# Fitting a nanobody to the surface of BsSco

A proline in a surface loop of the bacterial protein BsSco offered its rigid, nonpolar ring at the site studied here. A nanobody was mutated in steps against this target, each step starting from the best design so far. All structures and effects on binding came from computer modelling, and none was measured.

Target sequence: MKMKFGFSLLLILLISAGCGSKDVEELSAINQHGEQVSVPKEYAGDYWVADFIFTNCETVCPPMTGNMSRLQAQLQEEGLDIQLVSVSVDPENDTQDKLLAFAENYQPDFEHWDFLTGYSYQDVKEWSIKSFQSPVKKMEDSNQVAHGTSFFLVGPDGNIQETYSGTKADSVTKIVEDLKKLKE

Starting nanobody: QVKLEESGGGSVQTGGSLRLTCAASGRTSDNFTYGWFRQAPGKEREFVSGIGSSPSITGYADSVKGRFTISRDNAKNTVDLQMNSLKPEDTAIYYCAAVLEFPDFNLLSLYAYWGQGTQVTVSS

Predicted complex (target, then binder):
């Protein structure tokens, strides 16, 4: 009487196939308009591009956010509705109003660009390293936060597809080209 | 995820040269920042040299400037440290470290991936 063991083996294989990974962990946030955002669930079902910023950043954030603005403009030229997500690494200082004022310097289309806060510094520090392998450290005796400068292309299932330099202008072209291929 | 393996360590006389290589494997990226750190017996781990995603962007500790040269080969996923004019004070375990693009090379606590280290011994 061996027929019942065959069904158990098939179930084990199905369970193994379901061990797919999700790189981006859950983060409960609010955007620049005060709206609740659950990352990555809010963006599931399509590709999106993430980076890390803060409003007191004097060095890398201007070129990075300038490149995100150029990316948005080029995606719109290609007819691609791709979500951009800029995650604050200084959430206790970066209020909704500060994020909105920061963002307005870059001519954003807020329909497809969220600026996130509403979590603790410790939460985003842990979330960034676990999800993006991107460390965050608030500097002692300073209003500066050390953070990574990459753009991350995230897939519909919450997995990171590719990383790009956020400070290099040619990353914009590479991201657009990659998205055109992925969405074919 | 990312694995780093150092090679090229060994013993050399004062004034000699060694070339260390760090080989990266796994989910690597051309956008990694790499650093070399070292730890002498009884001392804290210290920054030696770093290289950005742009290979021309490099940094050096004052104690090694002019003697050490960092370079990278993205096709091979390797980072080299050419060490010339070695001194007994350079004796240490040398560690390779990596993190996704990060402008501050010398912030040891921010590196996500570390090698096991390679011993460099400089004799009188």
């Amino acid at each position: 009487m061996k027929m019942k063991f065959g069904f158990s083996l098939l179930l084990i294989l199905l369970i193994s196939a379901g061990c797919g990974s999700k790189d981006v962990e859950e983060l409960s946030a609010i955007n620049q308009h005060g709206e609740q955002v659950s990352v990555p669930k809010e963006y599931a079902g399509d590709y999106w591009v993430a980076d890390f910023i803060f409003t007191n950043c004097e060095t890398v954030c201007p070129p990075m956010t300038g490149n995100m603005s150029r990316l948005q403009a080029q995606l719109q030229e290609e007819g691609l509705d791709i979500q951009l997500v800029s995650v604050s690494v200084d959430p206790e200082n970066d209020t909704q109003d500060k994020l909105l004022a920061f963002a307005e310097n870059y001519q954003p289309d807020f329909e497809h660009w969220d600026f996130l806060t509403g979590y603790s510094y410790q939460d985003v520090k842990e979330w960034s390293i676990k999800s993006f392998q991107s460390p965050v450290k608030k500097m002692e005796d300073s209003n500066q936060v050390a953070h990574g400068t990459s753009f991350f292309l995230v897939g519909p299932d919450g997995n990171i597809q590719e990383t790009y330099s956020g400070t290099k202008a040619d990353s914009v072209t590479k991201i657009v080209e990659d998205l055109k291929k992925l969405k074919e | 995820q990312v694995k780093l393996e150092e090679s090229g360590g060994g013993s050399v006389q004062t004034g000699g040269s060694l070339r260390l290589t760090c080989a990266a494997s796994g989910r690597t990226s051309d956008n990694f920042t790499y650093g070399w750190f070292r730890q002498a017996p009884g001392k804290e781990r210290e920054f030696v040299s770093g290289i950005g995603s742009s290979p021309s962007i490099t940094g050096y500790a004052d104690s090694v400037k002019g003697r050490f040269t960092i370079s990278r080969d993205n096709a091979k996923n390797t980072v080299d440290l050419q060490m010339n004019s070695l001194k007994p004070e350079d004796t240490a375990i040398y560690y390779c470290a990596a993190v996704l693009e990060f402008p501050d090379f010398n912030l040891l606590s921010l590196y996500a991936y570390w090698g096991q280290g390679t011993q460099v011994t400089v004799s009188s």

Residues were numbered sequentially along each chain, not by an antibody scheme. Every mutation was in the nanobody, whose binding loops are called CDR1, CDR2 and CDR3.

## 1. Threonine in place of Val99

The starting design had no reliable placement on BsSco, so the contacts of Val99 in CDR3 were unknown. With threonine there, the modelled interaction got weaker. The placement remained uncertain, leaving the loss unexplained.

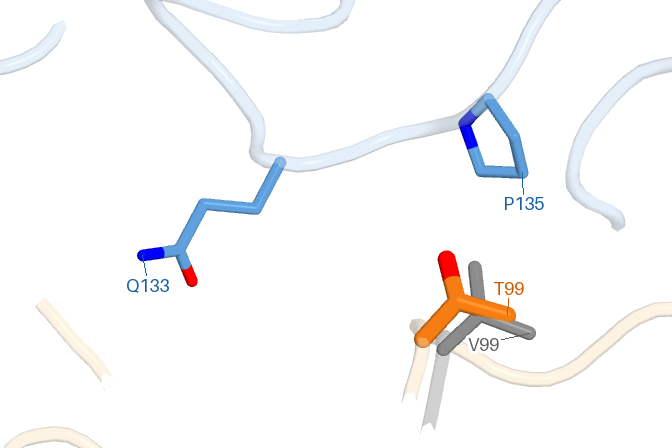
Threonine (orange) in place of Val99 (gray), with target Gln133 and Pro135 in blue. In every panel, a dashed line is a polar contact in that particular model; the text follows the consensus of the predictions, so the two can differ.

## 2. Tyrosine in place of Leu110

Leu110, also in CDR3 and without known partners, gave way to a larger aromatic residue. The mutation was predicted to be harmful. No trustworthy complex emerged to show why.

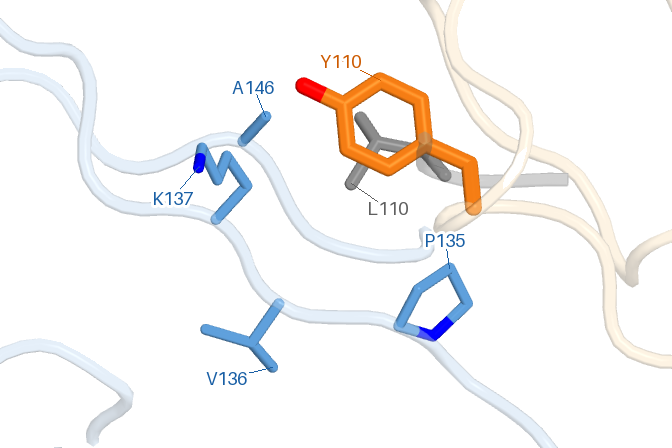
Tyrosine in place of Leu110, with target Pro135, Lys137 and Ala146.

## 3. Mutations at 101, 107, 110 and 113

This step put tyrosine in place of Glu101, glutamine in place of Leu107, valine in place of Leu110 and asparagine in place of Tyr113, all CDR3 residues with unresolved contacts. Together they weakened the modelled interaction. The nanobody's position was still unsettled, and no single mutation could be blamed.

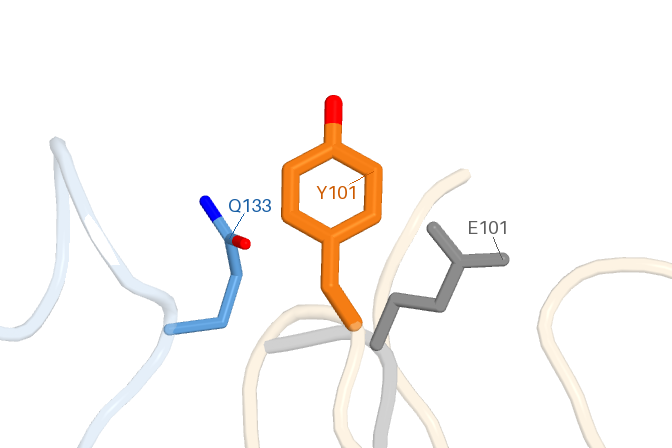
Tyrosine in place of Glu101, with target Gln133 and the old nanobody laid onto the new pose.

## 4. Mutations at 54, 102, 107 and 113

CDR2 received asparagine in place of Ser54, while CDR3 received tyrosine in place of Phe102, phenylalanine in place of Leu107 and asparagine in place of Tyr113. The original contacts were unknown. The set was predicted to be harmful, again with no dependable structure to interpret, and the starting design stayed.

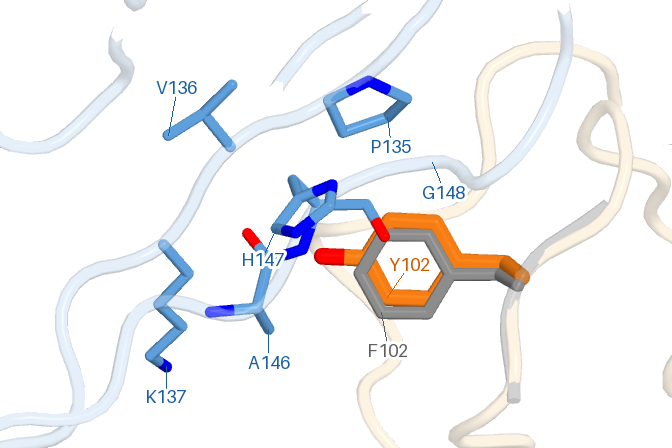
Tyrosine in place of Phe102, with target Pro135, Ala146, His147 and Gly148.

## 5. Lysine in place of Arg27

One positive side chain replaced another in CDR1, where Arg27 had no established partners. The modelled interaction got stronger, making this the best design so far. The nanobody now had a credible placement, but Lys27 made no consistent contact with the target, so its contacts did not explain the gain.

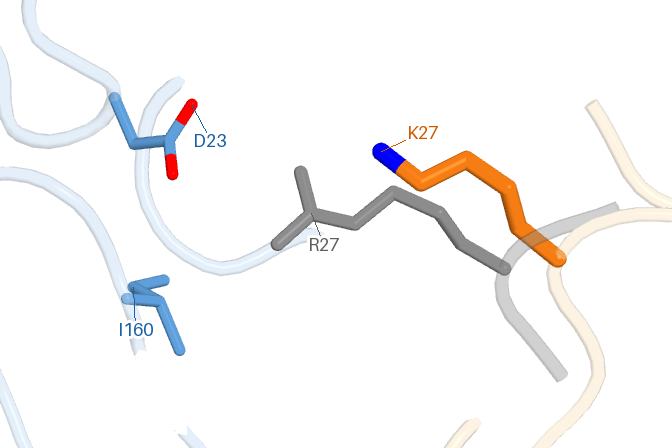
Lysine in place of Arg27, with target Asp23 and Ile160.

## 6. Glutamate in place of Pro103

Pro103 in CDR3 rested against target Val60 and Thr149. Glutamate made the modelled interaction weaker and was dropped. The placement became uncertain again, perhaps because the loop lost proline's backbone restraint or took on an unsuitable charge.

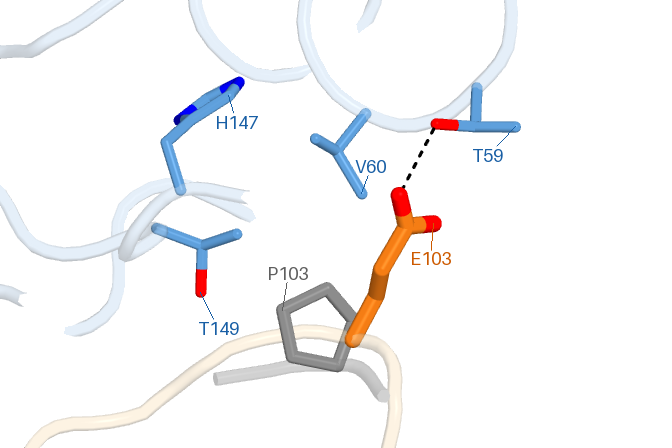
Glutamate in place of Pro103, with target Thr59, Val60 and Thr149.

## 7. Leucine in place of Ala112

The small Ala112 in CDR3 had no lasting contact with BsSco. Leucine was predicted to be very helpful and joined Lys27 in the best design so far. It lay against target Gln133, while nanobody Tyr113 lost its hydrogen bond to that residue. The longer side chain probably covered surface beyond alanine's reach; even a polar glutamine has methylene groups that suit a nonpolar neighbor.

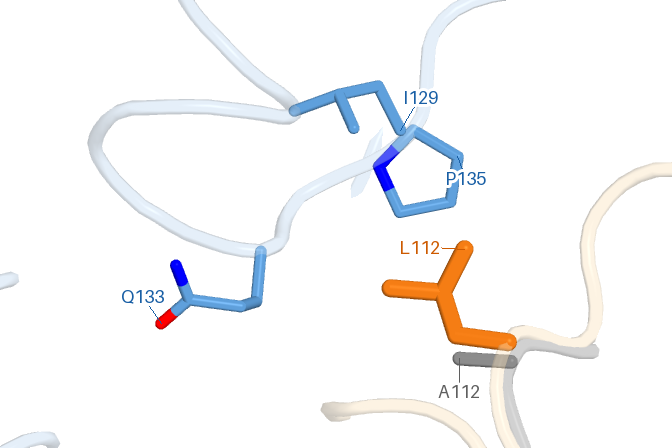
Leucine in place of Ala112, with target Ile129, Gln133 and Pro135.

## 8. Glutamate in place of Pro103, alongside Leu112

The mutation from step 6 was now applied to a design in which Pro103 touched only target Thr149. The modelled interaction weakened. Glu103 hydrogen-bonded to target Thr59 and leaned on Val60, but nanobody Glu101 lost a hydrogen bond to target Thr149. As before, glutamate may have disturbed the loop, costing more than the new bond supplied.

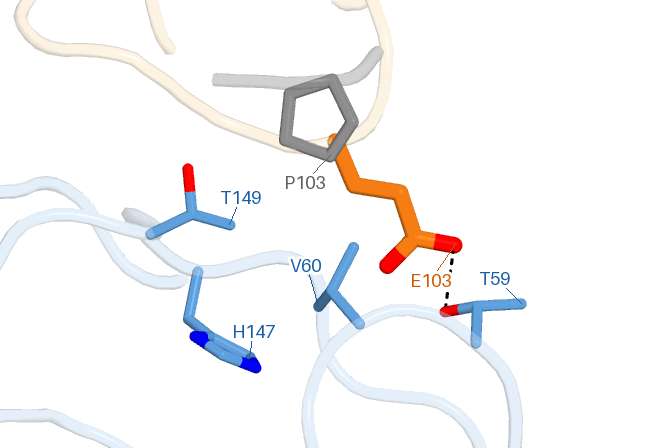
Glutamate in place of Pro103, with target Thr59, Val60, His147 and Thr149.

## 9. Mutations at 32, 54, 101 and 108

This step combined tryptophan in place of Phe32, aspartate in place of Ser54, aspartate in place of Glu101 and glycine in place of Leu108. Phe32 and Leu108 had no regular target partners, and Ser54 grazed target Lys168. Glu101 paired backbone to backbone with target Thr149, and also hydrogen-bonded to and lay against Thr149 and Ser165.

The combination was predicted to be harmful. Asp101 kept the backbone pairing but lost target Ser165. Trp32 and Asp54 only brushed target Gln133 and Lys168, respectively, and Gly108 found no partner. Nanobody Leu100 gained contact with target Ser150, and Tyr113 regained its bond to target Gln133. The cause could not be isolated.

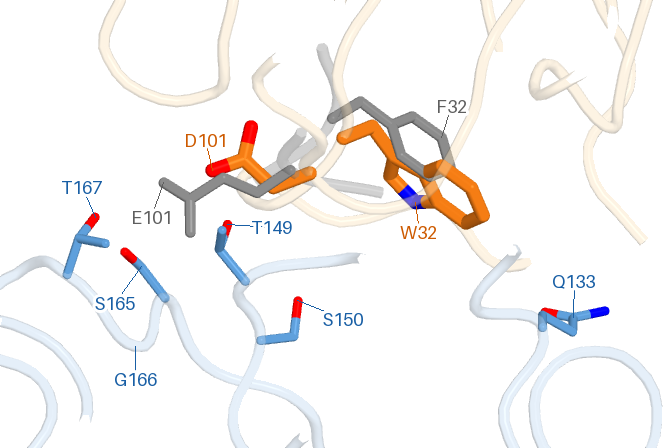
Aspartate in place of Glu101 and tryptophan in place of Phe32, with target Gln133, Thr149 and Ser165.

## 10. Mutations at 31, 53, 110 and 112

The mutations were methionine in place of Asn31, aspartate in place of Ser53, isoleucine in place of Leu110 and histidine in place of Leu112. Asn31 had hydrogen-bonded to the backbone of target Thr163, and Ser53 had skimmed target Lys168. Leu110 had covered target Pro135 and Lys137, and Leu112 target Gln133.

The modelled interaction became much weaker. Met31 settled on target Thr163, Tyr164 and Ser165, and Asp53 formed a salt bridge with target Lys168. Ile110 retained only target Pro135, while His112 still met target Gln133. The more polar residue at 112 may have outweighed the gains, though it was never tested alone.

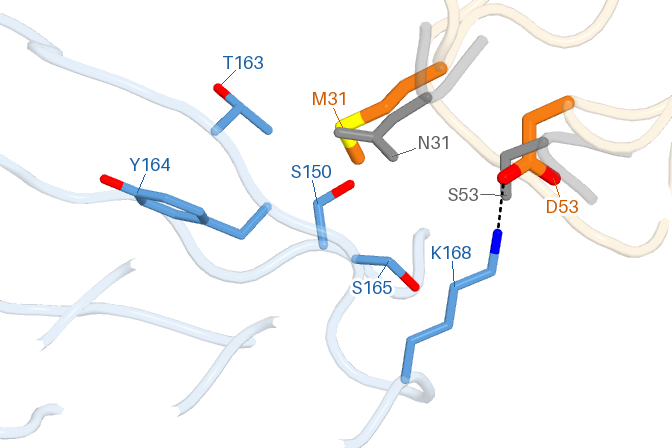
Methionine in place of Asn31 and aspartate in place of Ser53, with target Thr163, Tyr164, Ser165 and Lys168.

## 11. Tryptophan in place of Phe102

Phe102 in CDR3 sat among target Pro135, Ala146, His147 and Gly148. Enlarging its ring was predicted to be very harmful. Tryptophan touched the same residues, so the contacts alone gave no explanation. Its bulk or ring nitrogen may have fitted this patch poorly.

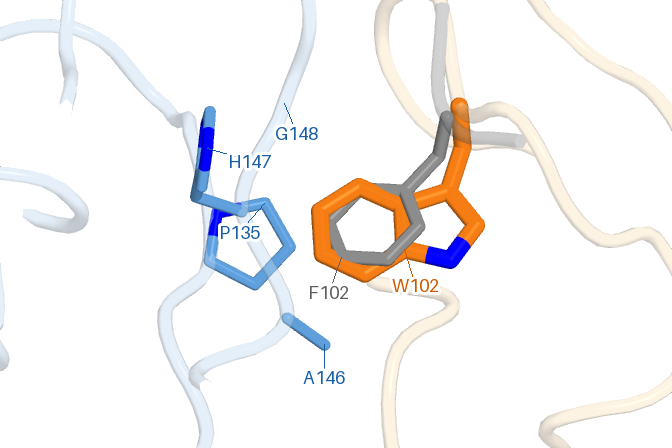
Tryptophan in place of Phe102, with target Pro135, Ala146, His147 and Gly148.

## 12. Glutamate in place of Leu110

A negative charge arrived where Leu110 had lain across target Pro135 and Lys137. The result was a far weaker modelled interaction. Glu110 kept both neighbors but showed no salt bridge to the lysine. Holding a carboxylate against the nonpolar proline probably cost it favorable contact with water.

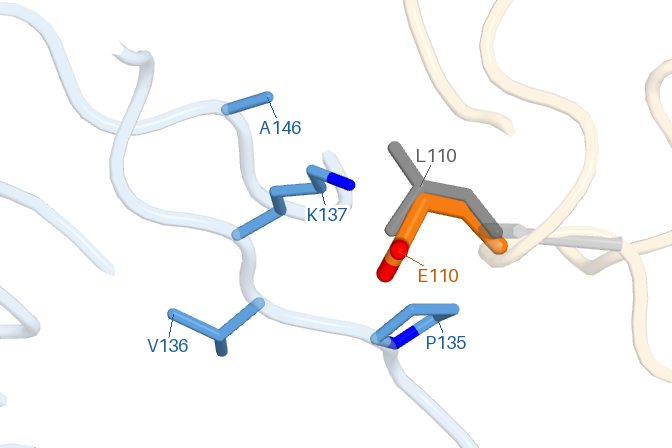
Glutamate in place of Leu110, with target Pro135 and Lys137.

## 13. Mutations at 27, 106, 108 and 112

This step put arginine in place of Lys27, histidine in place of Asn106, glutamate in place of Leu108 and alanine in place of Leu112. Of these, only Leu112 had a consistent partner, target Gln133.

The modelled interaction weakened sharply. Ala112 lost that contact, Arg27 just reached target Ile160, and His106 and Glu108 held no lasting contacts. Undoing both earlier gains was the likely cause, and the returning bond from Tyr113 to target Gln133 did not compensate.

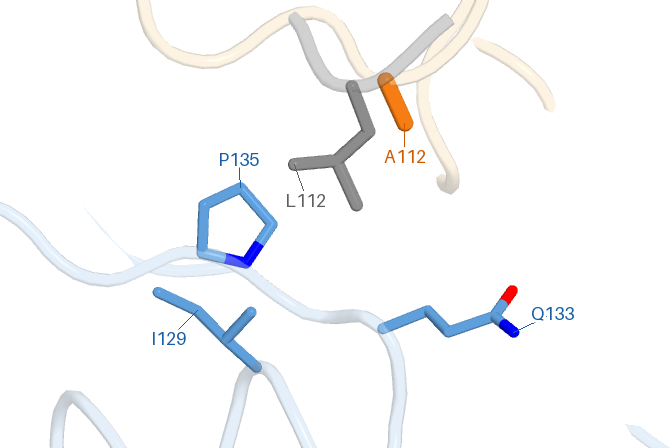
Alanine in place of Leu112, with target Ile129, Gln133 and Pro135.

## 14. Mutations at 31, 101, 103 and 110

The nanobody received leucine in place of Asn31, aspartate in place of Glu101, leucine in place of Pro103 and valine in place of Leu110. Asn31 had bonded to the backbone of target Thr163, and Glu101 to target Thr149 and Ser165. Pro103 had touched target Thr149, and Leu110 target Pro135 and Lys137.

The set was predicted to be helpful and was carried forward. Leu31 spread over target Thr163, Tyr164 and Ser165. Asp101 kept its backbone pairing and hydrogen-bonded to target Thr149 and Ser150. Leu103 grazed target Val60, Val110 stayed on target Pro135, and nanobody Asp104 newly met target Ala146. Broader packing and rearranged hydrogen bonds plausibly contributed, but no mutation earned individual credit: Asp101 and Val110 had also appeared in losing sets.

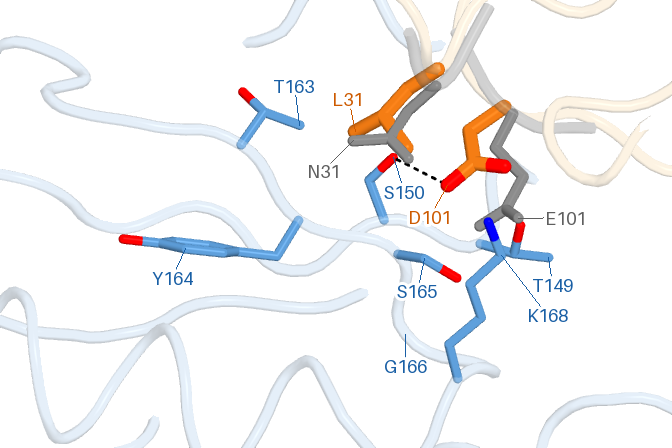
Aspartate in place of Glu101 and leucine in place of Asn31, with target Thr149, Ser150, Thr163, Tyr164 and Ser165.

## 15. Mutations at 99, 101, 104 and 110

CDR3 took tryptophan in place of Val99, asparagine in place of Asp101, leucine in place of Asp104 and leucine in place of Val110. Both valines had contacted target Pro135, Asp101 had bonded to target Thr149 and Ser150, and Asp104 had rested on target Ala146.

The modelled interaction got much weaker, and the nanobody could no longer be placed reliably. Crowding by Trp99 or the loss of the acidic side chains might have been responsible, but no contacts were available to decide.

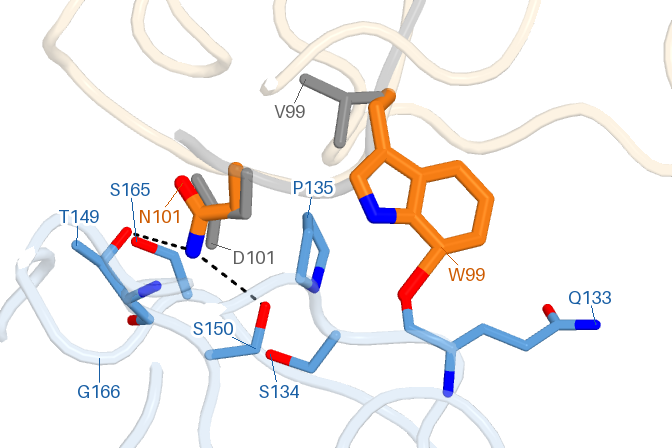
Asparagine in place of Asp101 and tryptophan in place of Val99, with target Pro135, Thr149 and Ser150.

## The resulting design

The overall best came from step 14. It carried Lys27, Leu31, Asp101, Leu103, Val110 and Leu112, and its confidently modelled interaction was far stronger than that of the start.

Final nanobody: QVKLEESGGGSVQTGGSLRLTCAASGKTSDLFTYGWFRQAPGKEREFVSGIGSSPSITGYADSVKGRFTISRDNAKNTVDLQMNSLKPEDTAIYYCAAVLDFLDFNLLSVYLYWGQGTQVTVSS

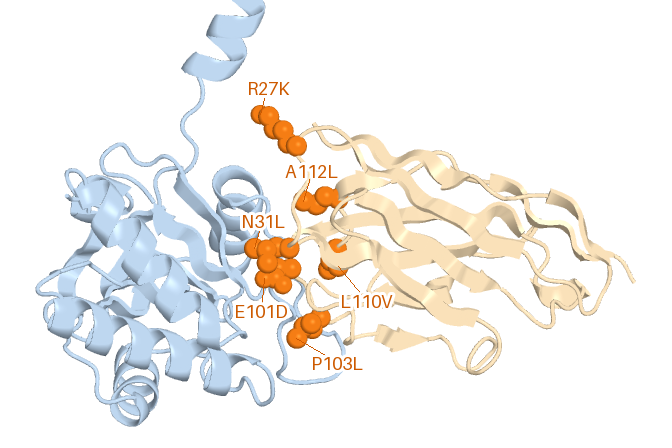
The final complex, with BsSco pale blue, the nanobody pale orange and side chains that differ from the start as orange spheres.

## What BsSco wanted from a binder

The predictions favored nonpolar CDR3 side chains around target Pro135: valine at 99, phenylalanine at 102, leucine or valine at 110, and leucine at 112, which also reached target Gln133. Beside them, an acidic residue at 101 paired with the backbone of target Thr149 and hydrogen-bonded to nearby threonine and serine residues.

Leucines completed the modelled interface, with Leu31 on target Thr163 to Ser165, Leu100 on target Phe152 and Thr163, and Leu107 on target Met139. Lysine was preferred to arginine at 27 for no visible reason.

The predictions argued most strongly against tryptophan at 102 and glutamate at 110, and also against threonine at 99, glutamate at 103 and tyrosine at 110. A new hydrogen bond or salt bridge did not ensure a stronger modelled interaction when the CDR3 contacts changed along with it.